# Shaping a minibinder for a Clp R domain-containing protein

How does a small protein cover a surface that is partly oily and partly charged? Nonpolar side chains tend to gain from being buried, while charged ones give up their surrounding water at a cost. This site on a Clp R domain-containing protein from Gammaproteobacteria presents both kinds, mostly on helices, to a minibinder of 63 residues.

Target sequence: MFNRIRLRYRDMRTVSKLIAGADKQASLLGEEKPGAEHFVLSALNLEDGTAKRAFERLGADSGKFQAAVEKQYSEALSHIGMDPPSLDIQPEPIETTKTFQESQASGQDLMKKLFALKQQDKQHPLLGAHVLCAVADMQHGEVSRAFRVMGIKPEQLIRCAREEIHGDLT

Starting binder sequence: MTIKELLRIFIEELSKAFPGLTPEEIYERVKSGEIDDNNIPNLSYVSIWLIMKVKKLIKEEEQ

The predicted pose of the binder on its target:
């Protein structure tokens, strides 16, 4: 009883940190509201380290996930029809409306999937690896495209993430 | 910590999204379904999570 109640309180604090980190990641990429891709980036920075270690178990470099997300944002900006001067200047993230609605929708979906996953796994605290479980079966959007670029298979990622969630038992 | 104490904490945090309502009003509206994670536009992600948690805690308290 008390252990599960304390976990719910701890989980609320973890969710708050996850959302704050995702807001920061979205802001760095010129978005007002985070999507699933920003939540994965936030999960990689959580103190529990489980999201980062799940990538390591898979043999994947989590830094390449950030690069893949950044590449997709750069491609989206190029479709806005900017007329920059002939200078070699990176596009400013002033016009991000093209990806805004997709990011907001995927973020809401992730939050609901994350809640459902925690309802099925009440004995463990909410960890960054749970975010990976929540996104691994997304078939569309920025996260699925990044995973395809990296050659990540969803079933393998889920396995690695679950091993991190239960790893203290092995 | 008890279920009632946790419920109070989550409702107080949720009240930041509903500044015109008291904690008691928020409790009753979540219990009735008037406040729901699917029927209020522009909810923050924290508020969506809190509403879902408060719904579960209310059901547990009733049992």
């Amino acid at each position: 009883m008390f252990n599960r109640i304390r976990l719910r309180y701890r989980d609320m604090r973890t969710v708050s940190k996850l959302i704050a980190g995702a807001d920061k990641q979205a802001s760095l990429l010129g978005e007002e509201k985070p999507g699933a891709e920003h939540f994965v980036l936030s999960a990689l920075n959580l103190e529990d380290g489980t999201a980062k270690r799940a990538f390591e178990r898979l043999g994947a470099d989590s830094g390449k996930f950030q690069a893949a997300v950044e590449k997709q944002y750069s491609e989206a900006l190029s479709h806005i029809g900017m007329d920059p001067p002939s200078l070699d200047i990176q596009p400013e993230p002033i016009e991000t409306t093209k990806t805004f609605q997709e990011s907001q929708a995927s973020g809401q979906d992730l939050m609901k999937k994350l809640f459902a996953l925690k309802q099925q796994d009440k004995q463990h605290p909410l960890l960054g690896a749970h975010v990976l479980c929540a996104v691994a079966d997304m078939q569309h959007g920025e996260v699925s495209r990044a995973f395809r670029v990296m050659g990540i298979k969803p079933e393998q990622l889920i396995r690695c993430a679950r091993e991190e969630i239960h790893g203290d038992l092995t | 910590m008890t279920i009632k104490e946790l419920l109070r904490i989550f409702i107080e945090e949720l009240s930041k999204a509903f500044p015109g309502l008291t904690p008691e009003e928020i409790y009753e509206r979540v219990k009735s379904g008037e406040i729901d994670d699917n029927n209020i536009p522009n909810l923050s992600y924290v508020s969506i999570w809190l509403i879902m948690k408060v719904k579960k805690l209310i059901k547990e308290e009733e049992q």

All structures and binding effects described here come from computer prediction, not from laboratory measurement. Each trial makes one replacement in the best design so far and is compared with that design.

## 1. What happens on changing methionine 1 to valine?

The binder's Met1 lies in a loop and rests against the target's Ile5. The replacement is computed to be unfavorable, and the variant has no reliable placement on the target. Valine may be too small to cover Ile5, though that is only an inference.

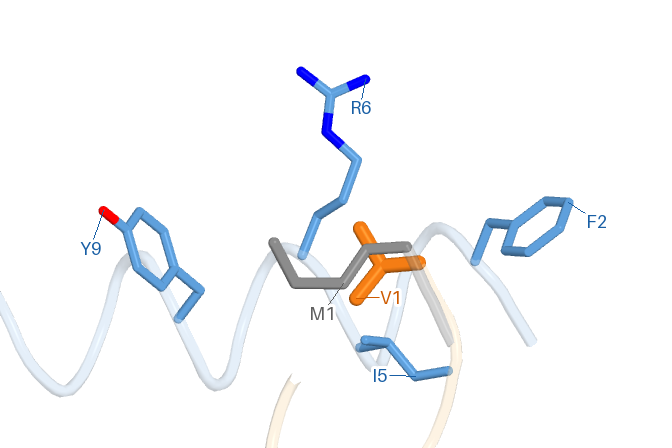
Methionine 1 to valine, laid onto the earlier design's pose, with the old side chain gray, the new one orange and target residues, including Ile5 and Tyr9, blue. These views use one predicted model apiece and draw its polar contacts as dashes; the text goes by what most predictions agree on, which may be fewer bonds.

## 2. How does the design respond to changing methionine 1 to isoleucine?

The contact at stake is again with the target's Ile5. Predicted binding is about the same, so methionine stays. Isoleucine still meets Ile5, while the binder's Ile48, Trp49 and Met52 pick up contacts with the target's Gln108, Leu126 and Lys112, respectively. One carbon larger than valine, isoleucine seems bulky enough to stand in for methionine.

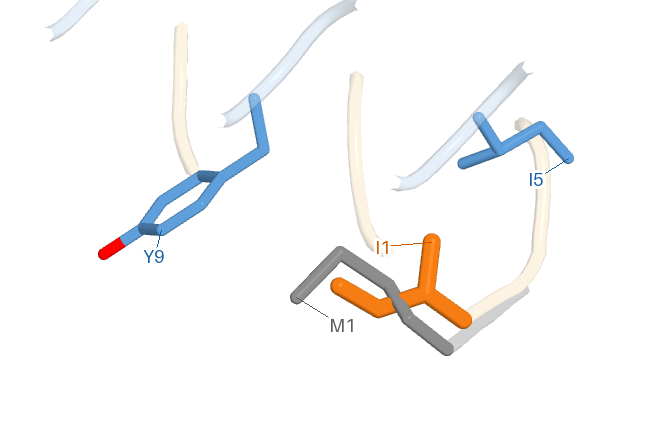
Methionine 1 to isoleucine, beside the target's Ile5 and Tyr9.

## 3. What comes of changing isoleucine 48 to valine?

Ile48, in the binder's third helix, only grazes the target's Gln108. The predicted effect is strongly negative, and no dependable bound arrangement emerges. So faint a contact does not explain the result; Ile48 may help support the binder's own fold.

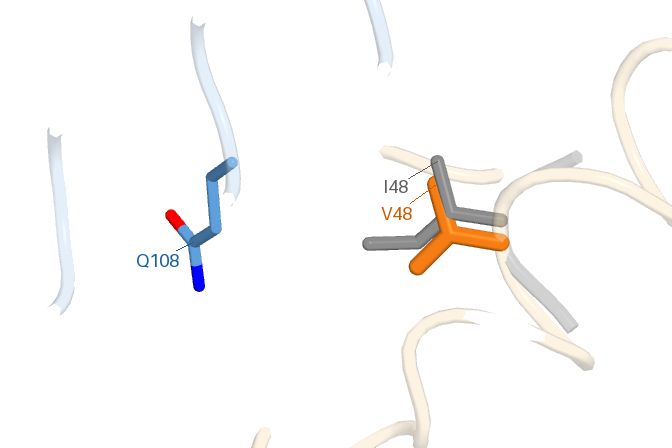
Isoleucine 48 to valine, near the target's Gln108.

## 4. What is the effect of changing leucine 6 to lysine?

From the binder's first helix, Leu6 nestles among the target's Ile5, Arg8 and Tyr9. Lysine is computed to be highly unfavorable, leaving the binder's position uncertain. It probably brings a positive charge into a largely nonpolar contact, close to the already positive Arg8.

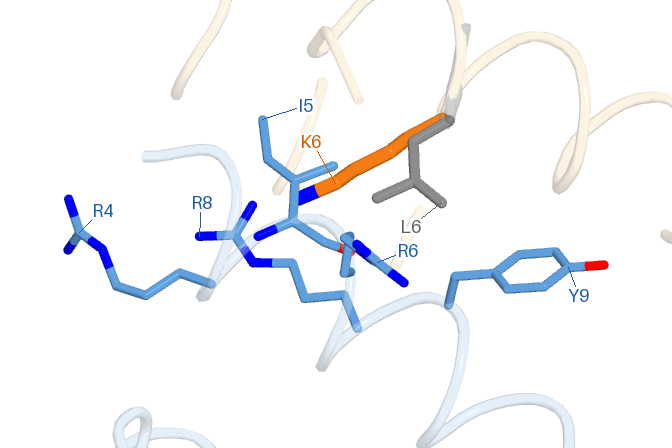
Leucine 6 to lysine, laid onto the earlier design's pose, with target residues including Ile5, Arg8 and Tyr9.

## 5. What follows from changing tryptophan 49 to phenylalanine?

Trp49, in the binder's third helix, lies against the target's Val15, Met111, Leu114 and Phe115. Here the predicted effect is negative, and the complex cannot be modelled with confidence. Phenylalanine is also aromatic, but its single ring probably fills less of this broad hydrophobic patch.

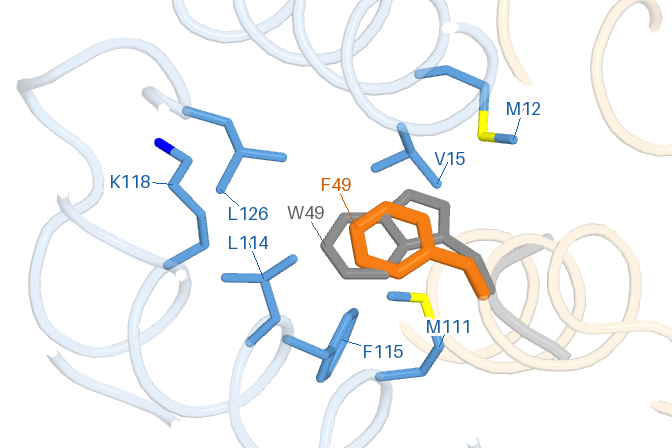
Tryptophan 49 to phenylalanine, among target residues including Val15, Met111, Leu114 and Phe115.

## 6. What does changing lysine 56 to glutamate do?

Farther along the same helix, the binder's Lys56 leans on the target's Phe115 and Gln119. Reversing its charge is computed to be favorable, and Glu56 is carried forward. The glutamate keeps the Phe115 contact and forms a hydrogen bond to Gln119. Elsewhere, the binder's Met52 reaches the target's Lys112, and its Lys53 sits near the target's like-charged Arg8. The gain may reflect the hydrogen bond, a better charge match with nearby basic residues, or both.

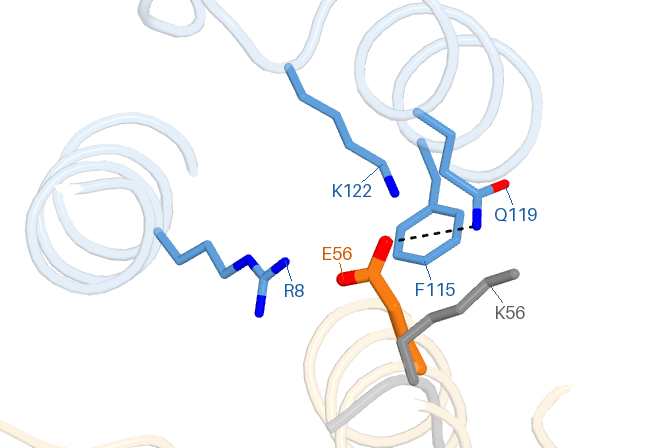
Lysine 56 to glutamate, with the target's Arg8, Phe115, Gln119 and Lys122.

## 7. What happens on changing tyrosine 45 to phenylalanine?

Tyr45, in the binder's third helix, occupies a pocket lined by the target's Ile19, Pro34, Phe39, Gly107, Gln108 and Met111, and hydrogen-bonds to the Pro34 backbone. Removing its hydroxyl has a negative predicted effect. Phenylalanine touches the same lining without the hydrogen bond, and the binder's Trp49 loses contact with the target's Met12. This suggests that the pocket prefers a ring with some polar character.

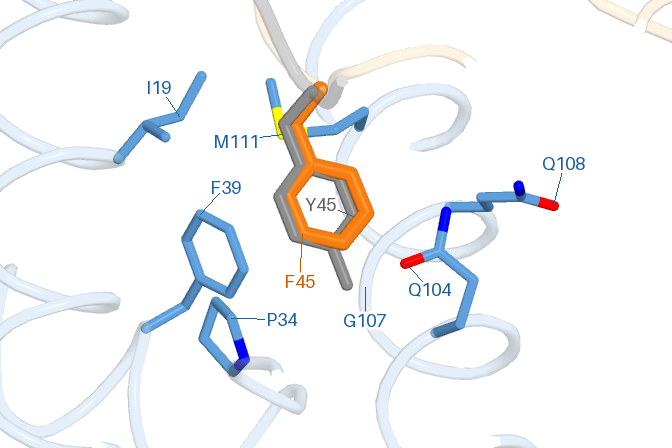
Tyrosine 45 to phenylalanine, with target residues including Ile19, Pro34, Phe39 and Met111.

## 8. How does changing tyrosine 45 to serine turn out?

The binder's Tyr45 supplies both a ring for that pocket and a hydroxyl for the target's Pro34 backbone. Serine is computed to be very unfavorable, and no trustworthy complex results. Although it has a hydroxyl, it is probably too short to reach the backbone or fill the space.

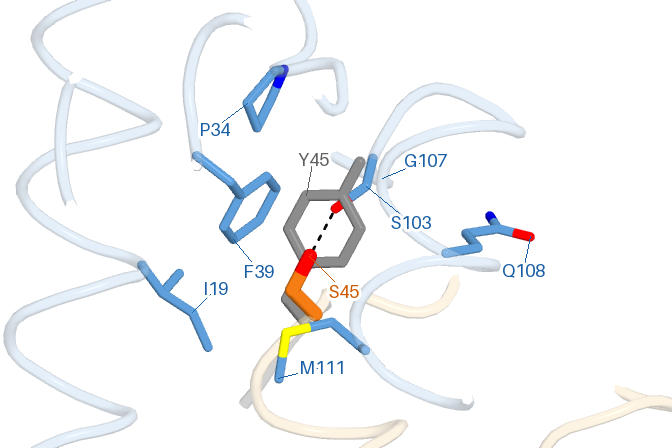
Tyrosine 45 to serine, with target residues including Ile19, Pro34, Phe39 and Ser103.

## 9. What comes of changing lysine 53 to glutamate?

Lys53, in the binder's third helix, touches the target's Phe115 and lies close to its Arg8. The predicted effect is strongly positive, so Glu53 joins Glu56 in the best design so far. Glutamate forms a salt bridge with Arg8 while staying against Phe115, and turning repulsion into attraction is the likely reason for the gain.

Other contacts adjust too. The binder's Met1 and Tyr45 now reach the target's Tyr9 and Lys33, respectively, while its Leu6 parts from Arg8 and its Glu56 loses the hydrogen bond to Gln119.

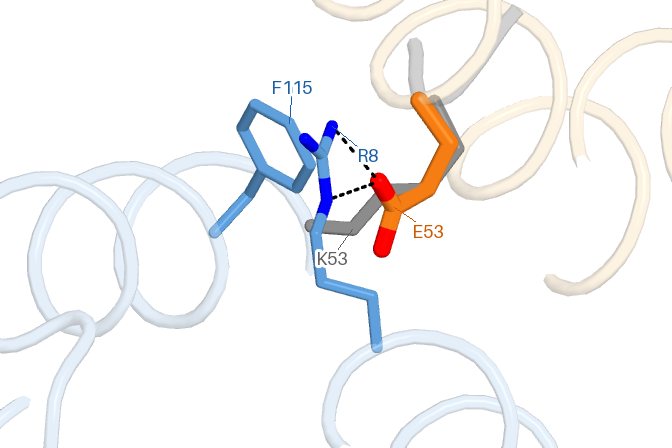
Lysine 53 to glutamate, beside the target's Arg8 and Phe115.

## 10. What is the effect of changing leucine 57 to aspartate?

Leu57, one helical turn along the binder, rests against the target's Arg8. Aspartate is computed to be unfavorable. This is despite its salt bridge with Arg8, another between the binder's Glu56 and the target's Lys122, and a contact between the binder's Trp49 and the target's Leu126. Arg8 already has acidic partners in the binder's Glu53 and Glu60, so a further charge may not repay the loss of leucine's nonpolar surface and stronger helix preference.

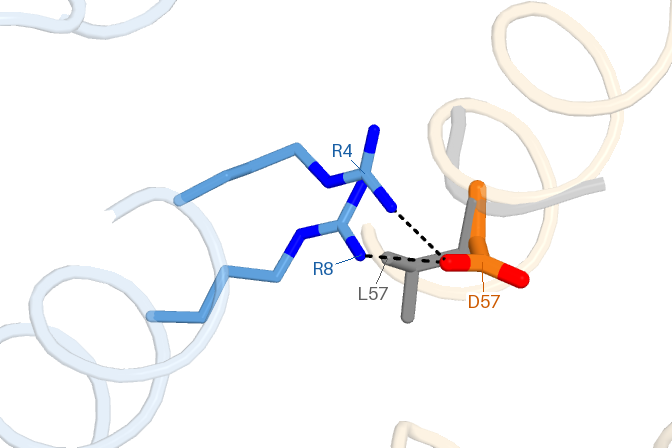
Leucine 57 to aspartate, near the target's Arg4 and Arg8.

## 11. What does changing tryptophan 49 to leucine do?

At this stage, the binder's Trp49 covers the target's Met12, Val15, Leu114 and Phe115. The predicted effect is sharply negative. Leucine misses Leu114 and the binder shifts. Its Phe10 meets the target's Arg8, and its Tyr45 trades the target's Lys33 for Phe115, but its Asn38 loses a hydrogen bond to the target's Lys112. Tryptophan's large, flat ring appears to help seat the whole binder.

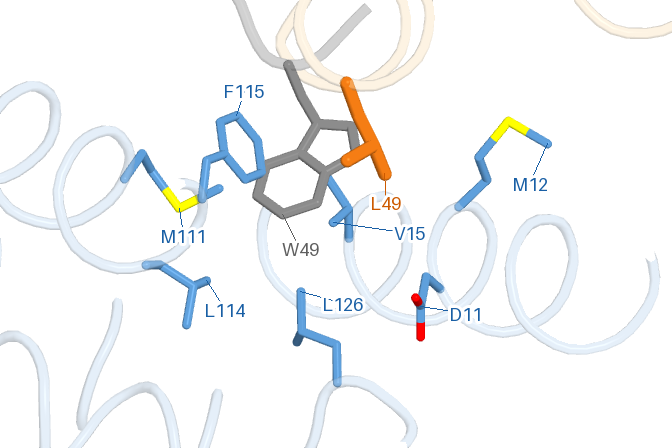
Tryptophan 49 to leucine, among target residues including Met12, Val15, Leu114 and Phe115.

## 12. What follows from changing isoleucine 9 to valine?

In the binder's first helix, Ile9 lies against the target's Tyr9. The computed outcome is essentially unchanged, and isoleucine is retained. Valine reaches the same ring, so the missing carbon seems to contribute little here.

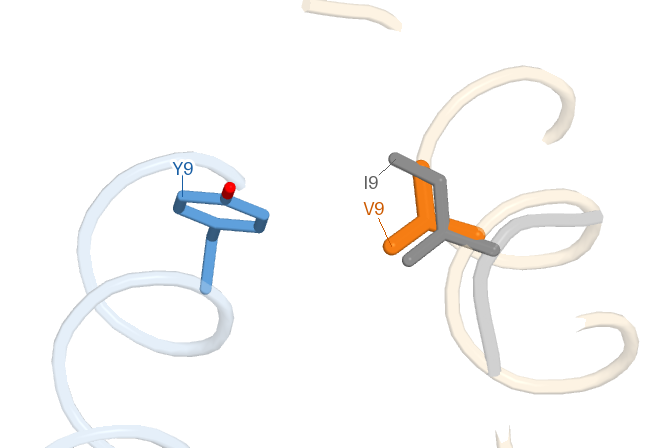
Isoleucine 9 to valine, beside the target's Tyr9.

## 13. How does the design respond to changing glutamate 60 to aspartate?

Glu60, late in the binder's third helix, forms salt bridges with the target's Arg8 and Lys122. The predicted effect is neutral, and glutamate stays. The shorter aspartate holds on to Arg8 but lets go of Lys122, which suggests that the latter pairing adds little.

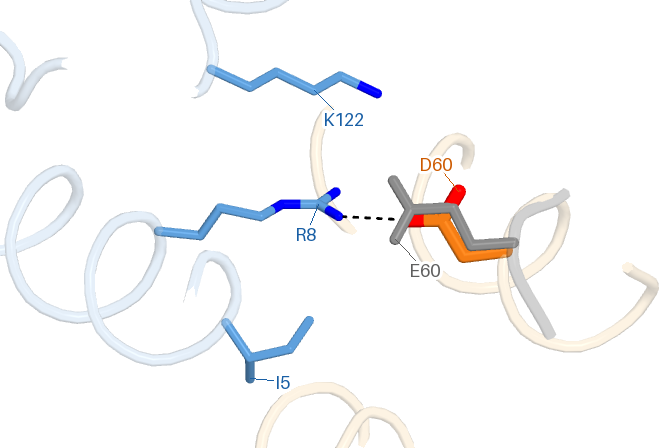
Glutamate 60 to aspartate, with the target's Ile5, Arg8 and Lys122.

## 14. What comes of changing tyrosine 45 to histidine?

Besides filling its pocket, the binder's Tyr45 now touches the target's Lys33 and hydrogen-bonds to the backbone at Pro34 and Ser103. Histidine is computed to be about equivalent, so tyrosine remains. The new ring keeps the pocket lining but gives up Lys33 and the hydrogen bonds. Meanwhile, the binder's Trp49 reaches the target's Lys118 and Leu126, and its Glu53 forms a salt bridge with Lys118. These gains may compensate, or a polar aromatic ring may simply be enough.

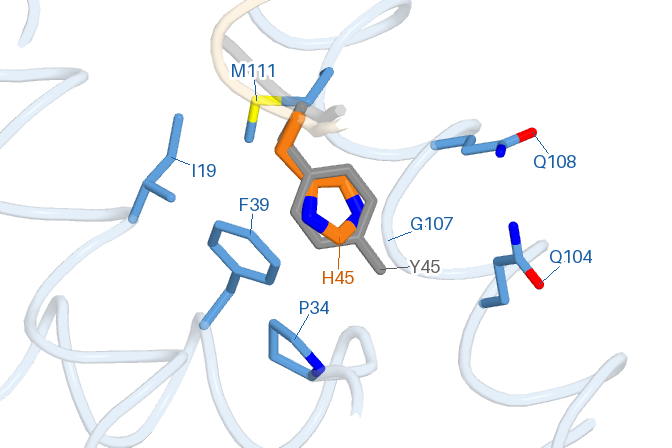
Tyrosine 45 to histidine, with target residues including Ile19, Pro34, Phe39 and Gln108.

## 15. What happens on changing valine 46 to leucine?

Val46, in the binder's third helix, sits against the target's Ile19. The predicted effect is positive, and Leu46 is carried forward with Glu53 and Glu56. Leucine only brushes the target's Met12, Val15, Ser16 and Ile19, while the binder's Trp49 loses touch with Met12. The contacts offer no clear explanation, though broader coverage or leucine's greater tendency to form helices could contribute.

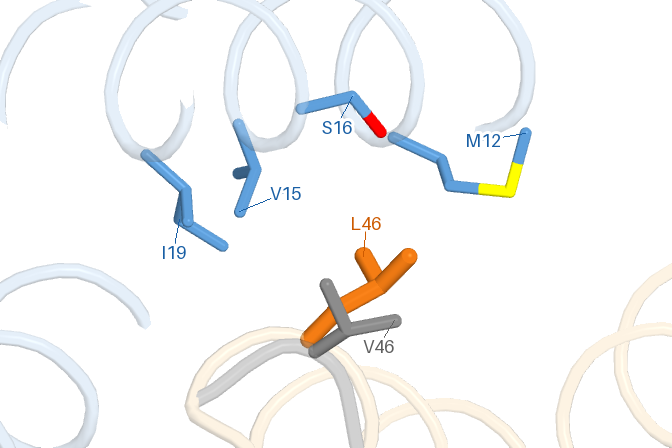
Valine 46 to leucine, with the target's Met12, Val15, Ser16 and Ile19.

## 16. What is the effect of changing aspartate 37 to glutamate?

Asp37 lies in a binder loop, just within reach of the target's Lys112. The replacement is computed to be neutral and is not kept. Glutamate makes equally faint contact, so a longer side chain with the same charge apparently offers nothing extra.

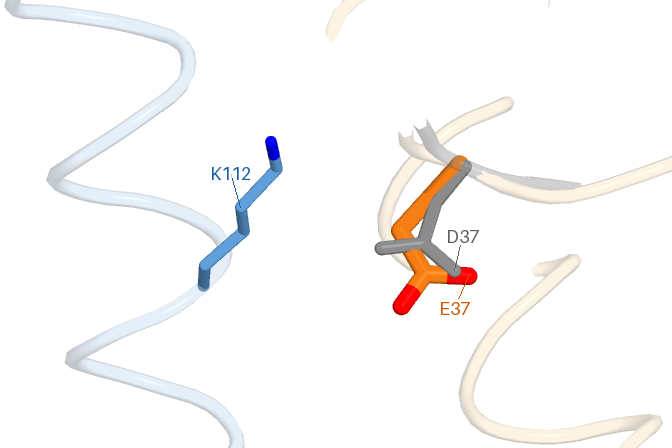
Aspartate 37 to glutamate, near the target's Lys112.

## 17. With Leu46 in the binder, what does changing tryptophan 49 to leucine do?

The binder's Trp49 now contacts the target's Val15, Leu114, Phe115 and Leu126. The replacement is again computed to be highly unfavorable. Leucine keeps Val15 and Phe115 and adds the target's Lys118, which also forms a salt bridge with the binder's Glu53, but Leu114 and Leu126 are lost. Neither the new pairing nor Leu46 seems able to make up for the missing ring.

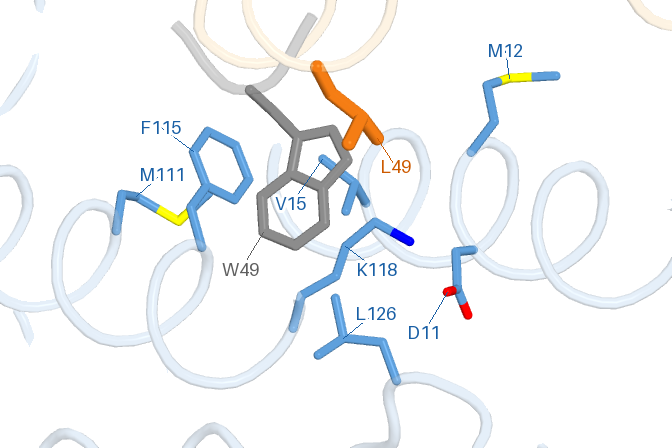
Tryptophan 49 to leucine, among target residues including Val15, Phe115, Lys118 and Leu126.

## 18. How does changing aspartate 37 to histidine turn out?

The binder's Asp37 makes only glancing contact with the target's Lys112. Predicted binding hardly changes, and aspartate stays. Histidine lies more fully against Lys112, yet this loop position appears to matter little, at least for the side chains tried.

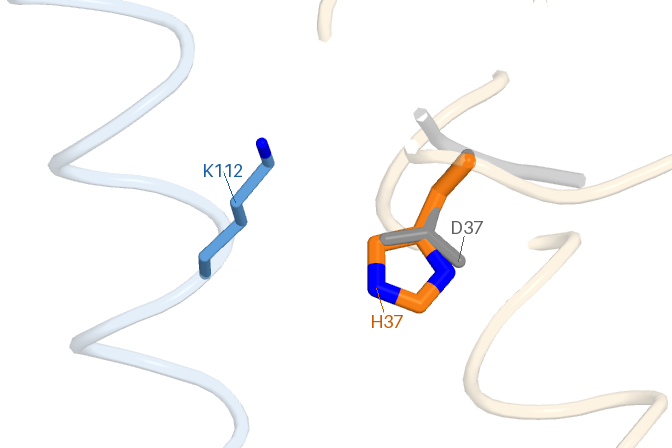
Aspartate 37 to histidine, beside the target's Lys112.

## Which design ranks highest?

The overall best carries three replacements: valine 46 to leucine, lysine 53 to glutamate and lysine 56 to glutamate. Relative to the start, their combined predicted effect is strongly positive, and the interface is modelled with confidence.

Final binder sequence: MTIKELLRIFIEELSKAFPGLTPEEIYERVKSGEIDDNNIPNLSYLSIWLIMEVKELIKEEEQ

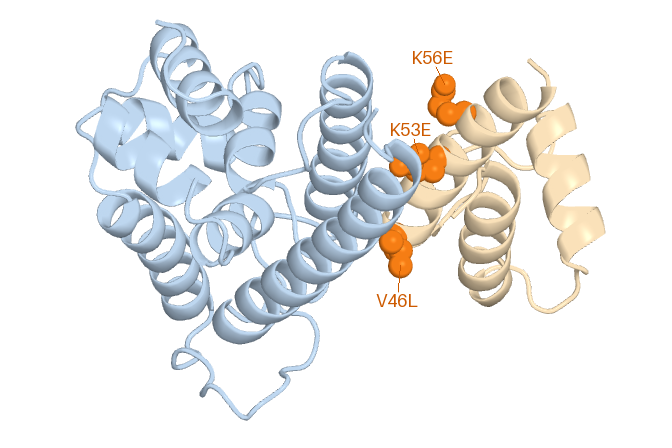
The whole final complex, with the target pale blue, the binder pale orange and the side chains that differ from the start shown as orange spheres.

## What does this target want from a binder?

The predictions favor aromatic anchors on the binder's third helix. Position 49 does best with tryptophan, spread over the target's Val15, Leu114 and Phe115. Position 45 suits a ring with a polar group, tyrosine or histidine, in the pocket by the target's Pro34.

Toward the target's basic edge, they favor glutamate over lysine at binder position 56 and especially at 53, which faces the target's Arg8. Either acidic residue serves at 60. Nonpolar support comes from leucine at binder positions 6, 46 and 57, isoleucine at 48, and methionine or isoleucine at 1. Positions 9 and 37 tolerate the replacements tried.

The predictions argue against shrinking Trp49 or Ile48, stripping position 45 of its ring or its polarity, and placing lysine near the target's Arg8. They also caution against adding acid wherever a salt bridge is possible: at binder position 57, the bridge forms and predicted binding still declines.